# Nanobody variants against a Photorhabdus HNH/Endo VII nuclease toxin domain protein

The target is an HNH/Endo VII superfamily nuclease toxins domain-containing protein from Photorhabdus.

Target sequence: MSWIDPLGLAGCNAQFNSRKAALRAAKKDAGIPMVQQPSHVELVPLTDRNGRNILGENHLPIKTREYTFTRPNRENIVIQDHSPGHIYGPPGTPGNQGPHFNVRPIGDTRNGSVAGTLEHYSF

Starting nanobody: QLQLVESGGGLVQAGGSLRLSCTASGRARFMGWFRQGPGKEREFVALIRWYSGSTYYADSVKGRFTISRDNAKNTLYLQMNSLKSEDTAVYYCAAAAYSSTNDDDWDYWGKGTRVTVSS

Predicted starting complex, target first:
């Protein structure tokens, strides 16, 4: 079932009441059972859309987490946790998206999309 | 600068096997293999997310090739089984901070190792 936005302004994003709710929605949309733990958790530098490190006030890369989940008979996925978020531009721009999760396929963690998932799971 | 050195290429008969190695001077979040056949564009073969071990393969090699790594030796491998004449190419090791099947998205490259599959 699809919804209709009469102004054409609704994005492929959703807002959630908490980080936990956003993560559960991302797992659900990707077909990952709630009880399934990540096969791997990696602490990585938080980056903008161009792959550049987002720096904190101490001029060091801000760290965030990536969760890898296996899926039977389907490509593994990575849920990218951008909860530390940082502001490098006007709100809503690529450098200032607020806290959210992305869901990426393992074959394209830069810009890939996973069928059935949203662009941002915001919280 | 990350340096990548491939080895293990050579001549092998169709149906045979060959294992390529790539020794890296440092770490990258993703490493992978590309290849360029005679008169063809460079194409994706396989990639691995270094720390998790998660892999992804081009359809043309799925089930025949296995990418792996040895963390202690800082070495990437490509086990190539059931080789076909179409697999003849120079094989390149590559590294990047993010995965992609597009060679333009990879930051570091080896010089390549030649694999020739004869009938």
């Amino acid at each position: 079932m699809s919804w209709i936005d009469p102004l054409g302004l609704a994005g492929c994003n959703a807002q959630f009441n908490s980080r936990k709710a956003a993560l559960r929605a991302a797992k659900k949309d990707a077909g990952i059972p709630m009880v399934q733990q990540p096969s791997h958790v990696e602490l990585v530098p938080l980056t903008d859309r161009n792959g550049r490190n987002i720096l904190g006030e101490n001029h060091l890369p801000i760290k965030t987490r990536e969760y890898t989940f296996t899926r039977p008979n389907r490509e593994n996925i990575v849920i990218q946790d951008h909860s530390p978020g940082h502001i490098y531009g006007p709100p809503g721009t690529p450098g200032n998206q607020g806290p959210h999760f992305n869901v990426r396929p393992i074959g394209d963690t830069r810009n890939g999309s996973v069928a059935g998932t949203l662009e941002h799971y915001s919280f | 600068q990350l340096q990548l050195v491939e080895s293990g290429g050579g001549l092998v008969q169709a149906g045979g096997s060959l294992r390529l190695s790539c020794t890296a001077s440092g770490r990258a979040r993703f490493m992978g293999w590309f290849r360029q056949g005679p008169g063809k564009e460079r194409e994706f073969v396989a990639l691995i997310r270094w720390y998790s071990g998660s892999t992804y393969y081009a359809d043309s090699v799925k089930g025949r090739f296995t990418i792996s790594r040895d963390n202690a030796k800082n070495t990437l491998y490509l086990q190539m089984n059931s080789l076909k004449s179409e697999d003849t190419a120079v094989y390149y090791c590559a590294a990047a901070a993010y995965s992609s099947t597009n060679d333009d998205d990879w930051d570091y490259w080896g010089k390549g190792t030649r694999v020739t599959v004869s009938s």

All structures and binding effects here are computed, not measured.

## Arg49Phe

Arg49Phe, in the binder's CDR2, is predicted to destabilize the complex relative to the start, which remains the working design. An aromatic ring replaces a positive charge, but neither design is placed reliably enough for contacts to explain the result.

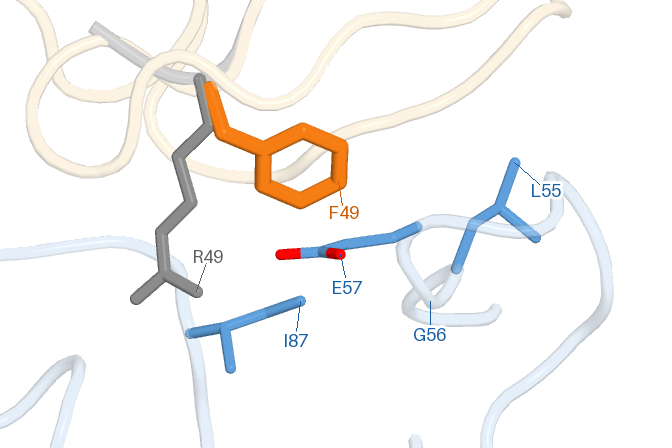
Arg49Phe near target Leu55, Gly56, Glu57 and Ile87, with the old binder overlaid on the new pose (old side chain gray, new orange, target blue). Only one of the repeated predictions is pictured each time, with dashes for its possible hydrogen bonds; a bond that most other predictions lack is treated as absent in the text.

## Ser54Ile and Ser99Arg

The binder bearing Ser54Ile and Ser99Arg is expected to stick less well than the working design. Small hydroxyl side chains in CDR2 and CDR3 become bulky ones, with no dependable structure to show which matters.

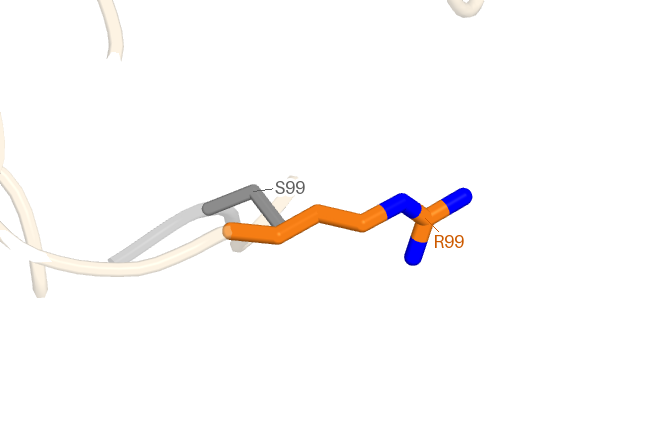
Ser99Arg, with the old binder overlaid on the new pose.

## Ser54Ala and Ser100Thr

Ser54Ala with Ser100Thr is predicted to be detrimental to binding. CDR2 loses a hydroxyl and CDR3 gains a methyl, but their contacts remain uncertain.

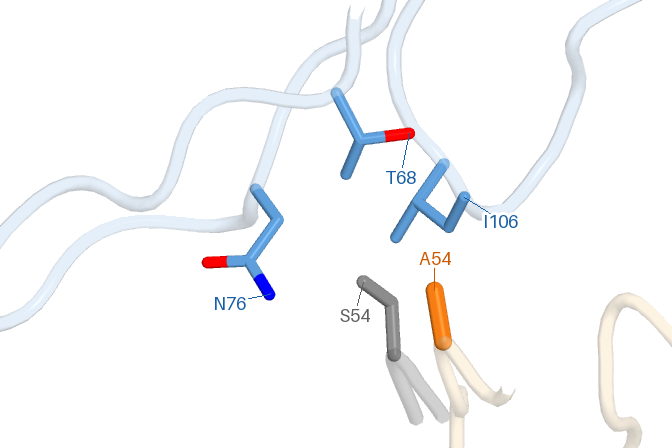
Ser54Ala near target Thr68, Asn76 and Ile106.

## Arg49Asp and Ser52Ile

Engineered into the working design, Arg49Asp and Ser52Ile loosen modelled binding. They reverse a charge and add hydrophobic bulk in CDR2, and either could be responsible.

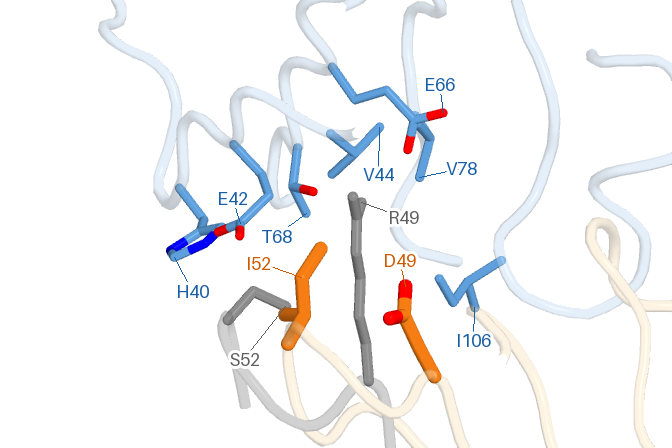
Arg49Asp and Ser52Ile near target His40, Glu42 and Glu66.

## Ser52Ile and Tyr56Gly

Ser52Ile with Tyr56Gly appears to impair predicted binding. Glycine removes a ring at the edge of CDR2 and frees the backbone, but no trustworthy pose ties this to the loss.

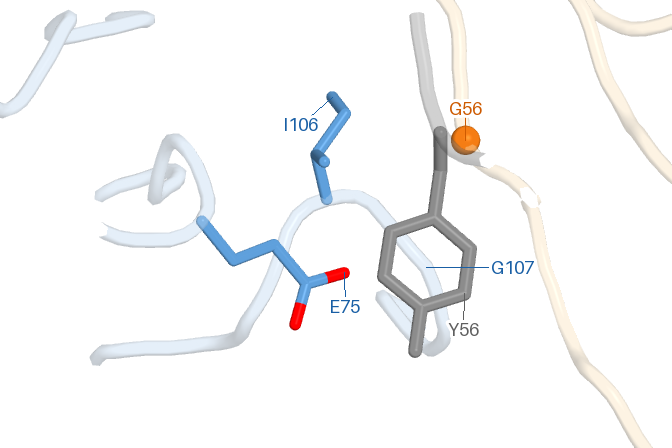
Tyr56Gly near target Glu75, Ile106 and Gly107.

## Tyr51Ser and Ser100Asn

The variant with Tyr51Ser in CDR2 and Ser100Asn in CDR3 is computed to engage the target less strongly than the working design. Its placement is again too uncertain to say why.

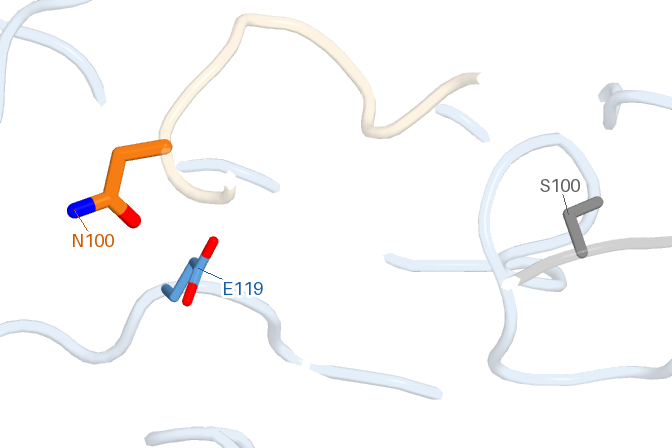
Ser100Asn near target Glu119, with the old binder overlaid on the new pose.

## Tyr51Thr and Asp103Ser

Tyr51Thr with Asp103Ser greatly stabilizes the predicted complex, and both mutations enter the working design. The binder now has a well-defined pose, in which Thr51 hydrogen-bonds to His40 and Glu42 on a target strand and rests against Glu42.

Ser103, in CDR3, makes no lasting target contact. That suggests a short polar residue at 51 helps, but removing the charge at 103 could matter too. Serine at 51, with a different partner mutation, brought no gain.

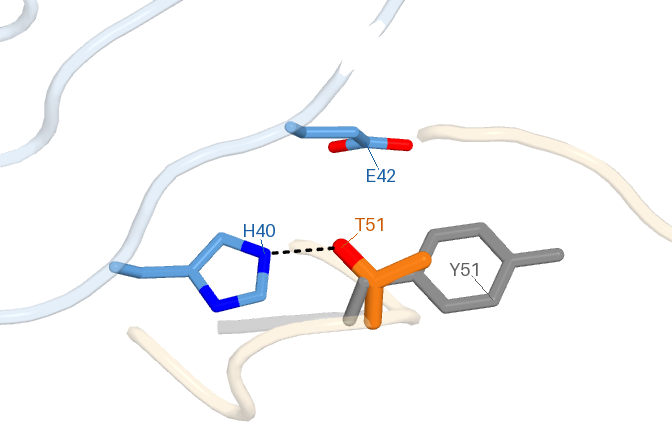
Tyr51Thr beside target His40 and Glu42.

## Asp105Lys

The binder bearing Asp105Lys is predicted to stick about as well as the working design, which stays as it is. In CDR3, Asp105 lies against target Arg110 and makes a backbone hydrogen bond to it. Lys105 has no persistent contact, and binder Ser99 also loses its backbone bond to Arg110. These interactions seem dispensable.

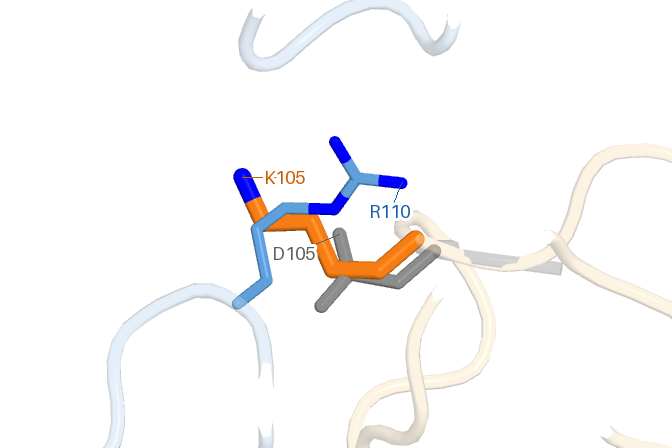
Asp105Lys beside target Arg110.

## Arg49Leu

Arg49Leu is expected to be highly detrimental to binding and is dropped. Binder Arg49 forms salt bridges with target Glu42 and Glu66 and a hydrogen bond to Thr68. Leucine offers only nonpolar contact with target Ile106, probably leaving the acidic strand surface without a charge partner.

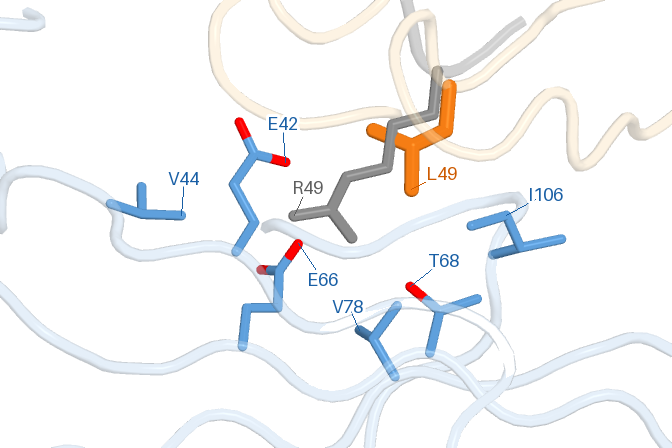
Arg49Leu among target Glu42, Glu66, Thr68 and Ile106.

## Tyr98Ala and Asp105Pro

Introduced together into CDR3, Tyr98Ala and Asp105Pro sharply loosen predicted binding, and the pose becomes unreliable. Alanine removes a ring that lies against target Thr109 and Arg110, while proline constrains the backbone near Arg110. Since position 105 tolerates lysine, the lost ring is a plausible cause, but proline may also distort the loop.

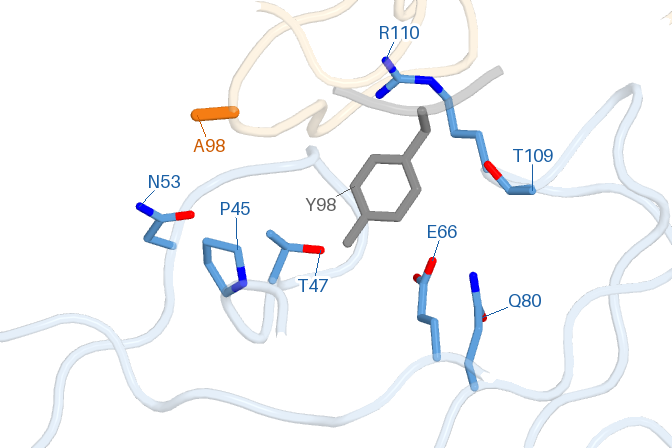
Tyr98Ala overlaid on the earlier pose, near target Thr47, Thr109 and Arg110.

## Ser99Asp and Ser100Asp

Ser99Asp with Ser100Asp appears to impair modelled binding severely, leaving no dependable pose. In the working design, Ser99 hydrogen-bonds to the target backbone at Ile106, Asp108 and Thr109, and Ser100 pairs backbone to backbone with Gly107. Aspartates cannot donate hydrogen bonds as a hydroxyl does, and their charge may be unwelcome near target Asp108.

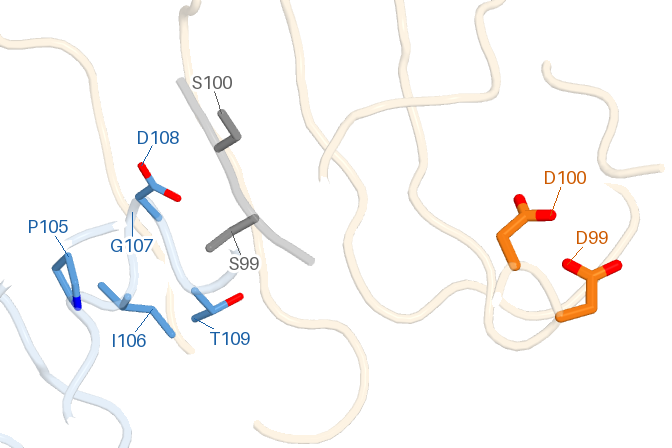
Ser99Asp and Ser100Asp overlaid on the earlier pose, beside target Pro105 through Thr109.

## Arg49Leu and Tyr98Val

The variant carrying Arg49Leu and Tyr98Val is predicted to engage the target far less strongly, and cannot be placed with confidence. It gives up both the charge facing target Glu42 and Glu66 and the ring against Thr109 and Arg110. Arg49Leu is very costly alone, so valine's share is unknown.

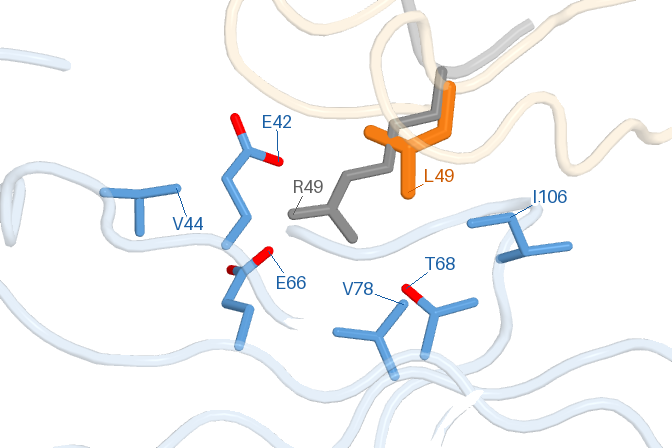
Arg49Leu near target Glu42, Val44, Glu66 and Ile106.

## Thr51Asn and Asp105Lys

Thr51Asn with Asp105Lys stabilizes the computed complex, and both are carried forward. Asn51 keeps the hydrogen bonding and packing with target Glu42 but drops the bond to His40. Lys105 again gives up target Arg110, as does the backbone of binder Ser99.

Because Asp105Lys alone is about neutral, asparagine probably supplies the gain. Its amide may suit Glu42 better, though the contacts show no clear advantage.

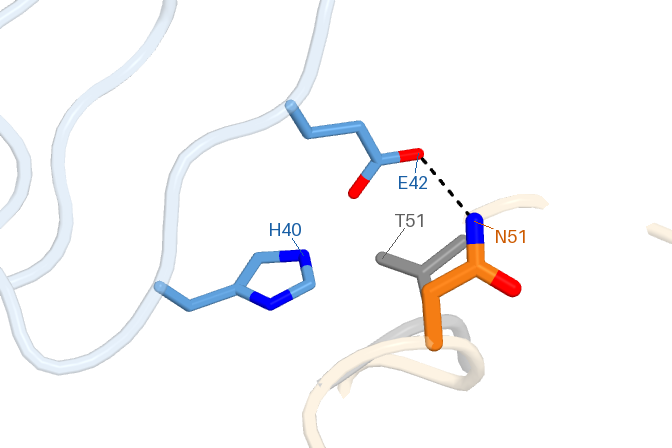
Thr51Asn beside target His40 and Glu42.

## Leu47Ile and Ser99Thr

The binder bearing Leu47Ile and Ser99Thr is expected to stick far worse than the working design, and its placement becomes uncertain. Leu47, at the start of CDR2, touches target Gly107, and Ser99 bonds into the same target loop. Both swaps look conservative but add a branch next to the backbone, so either might crowd a close fit.

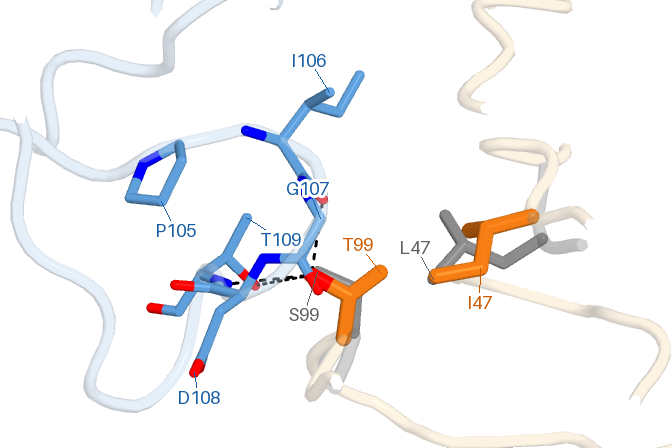
Ser99Thr and Leu47Ile beside target Pro105 through Thr109.

## Phe30Tyr

Phe30Tyr is predicted to be beneficial for binding and joins the working design. Either ring at this CDR1 position sits against target Ile106 and Thr109. The added hydroxyl makes no evident hydrogen bond to the target, so the contacts leave the gain unexplained.

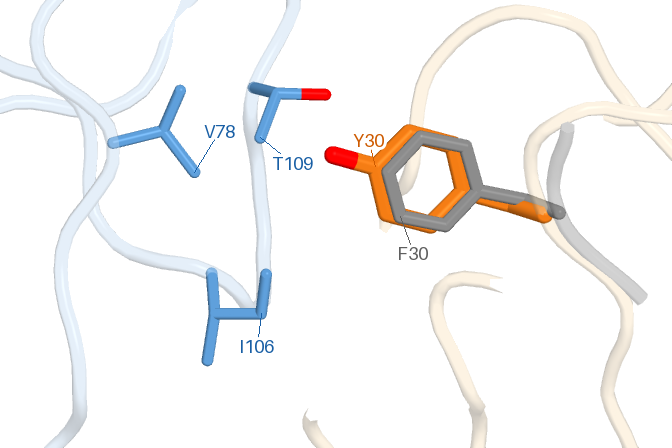
Phe30Tyr near target Val78, Ile106 and Thr109.

## Arg29His and Tyr30Ile

Built into CDR1, Arg29His and Tyr30Ile greatly loosen modelled binding, and no reliable pose remains. Arg29 normally leans on target Val44, and Tyr30 on Ile106 and Thr109. The shorter replacements may fail to reach these surfaces, though their effects cannot be separated.

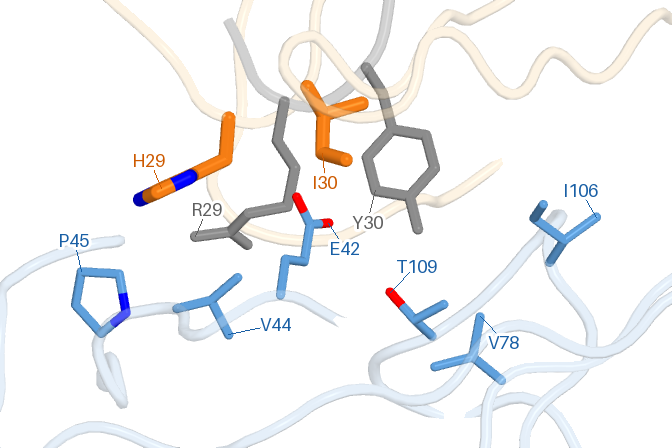
Arg29His and Tyr30Ile near target Val44, Ile106 and Thr109.

## Arg49Tyr and Ser99Leu

Arg49Tyr with Ser99Leu appears to impair predicted binding heavily, and the binder adopts a different pose. Tyr49 touches target His40 and Glu42 but cannot form salt bridges. Leu99 lies against target Thr109 and keeps its main-chain bonds there, but lacks serine's side-chain hydrogen bonds. Added packing seems a poor exchange for these polar interactions.

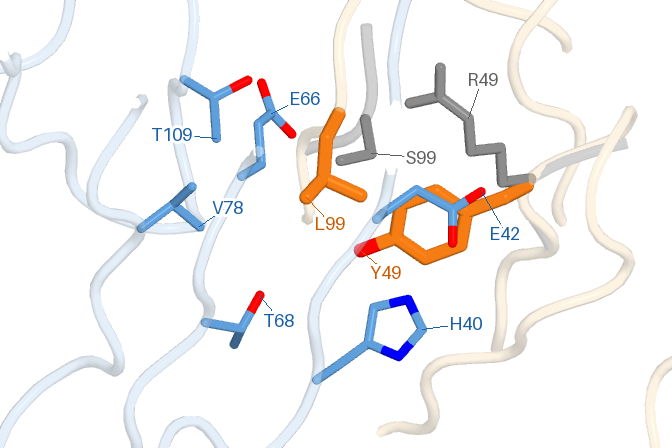
Ser99Leu and Arg49Tyr near target His40, Glu42, Glu66 and Thr109, with the old binder overlaid on the new pose.

## Tyr30Val

The Tyr30Val variant is computed to engage the target far less strongly than the working design. Valine loses the ring's hold on target Ile106 and Thr109, and the effects spread: binder Arg49 loses its salt bridge to Glu42 and its packing against Glu66, and binder Ser54 its hydrogen bond to Asn76.

Arg49 gains a bond to target Thr109, and Ser99 settles against Gly107 and Thr109, without making up the loss. The ring probably also helps hold its neighbours in register.

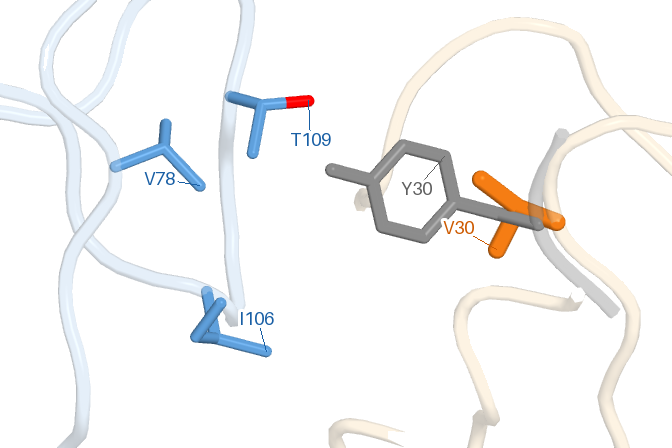
Tyr30Val near target Val78, Ile106 and Thr109.

## The resulting design

The best design overall carries Phe30Tyr, Tyr51Asn, Asp103Ser and Asp105Lys. It is predicted to bind far better than the start, with a confidently modelled interface.

Final sequence: QLQLVESGGGLVQAGGSLRLSCTASGRARYMGWFRQGPGKEREFVALIRWNSGSTYYADSVKGRFTISRDNAKNTLYLQMNSLKSEDTAVYYCAAAAYSSTNSDKWDYWGKGTRVTVSS

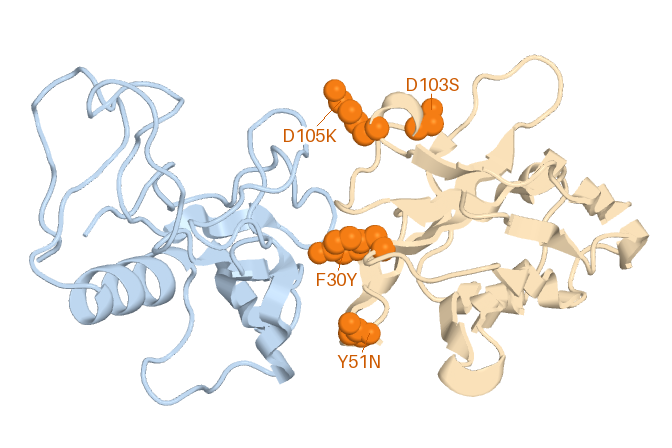
The whole complex, with the target pale blue, the binder pale orange and side chains that differ from the start as orange spheres.

## What this target wants from a binder

Against the target's acidic strands, the predictions favor arginine at binder position 49, bridging Glu42 and Glu66. Beside it they favor a compact hydrogen-bonding residue at 51, with asparagine apparently ahead of threonine.

Against the target loop from Ile106 to Arg110, they favor an aromatic ring at binder position 30, preferably tyrosine, and a small serine at 99 bonding to the loop's backbone. Binder Leu47, Tyr98 and Ser100 also contact this loop and seem worth keeping, although they, like Ser99, were only mutated in pairs. Binder Ser54 and Tyr56 extend the interface to target Asn76 and Glu75, while position 105 tolerates charge reversal.

The predictions argue against removing the positive charge at 49, replacing the ring at 30 with a small aliphatic side chain and, less certainly, adding bulk, branching or charge at 99.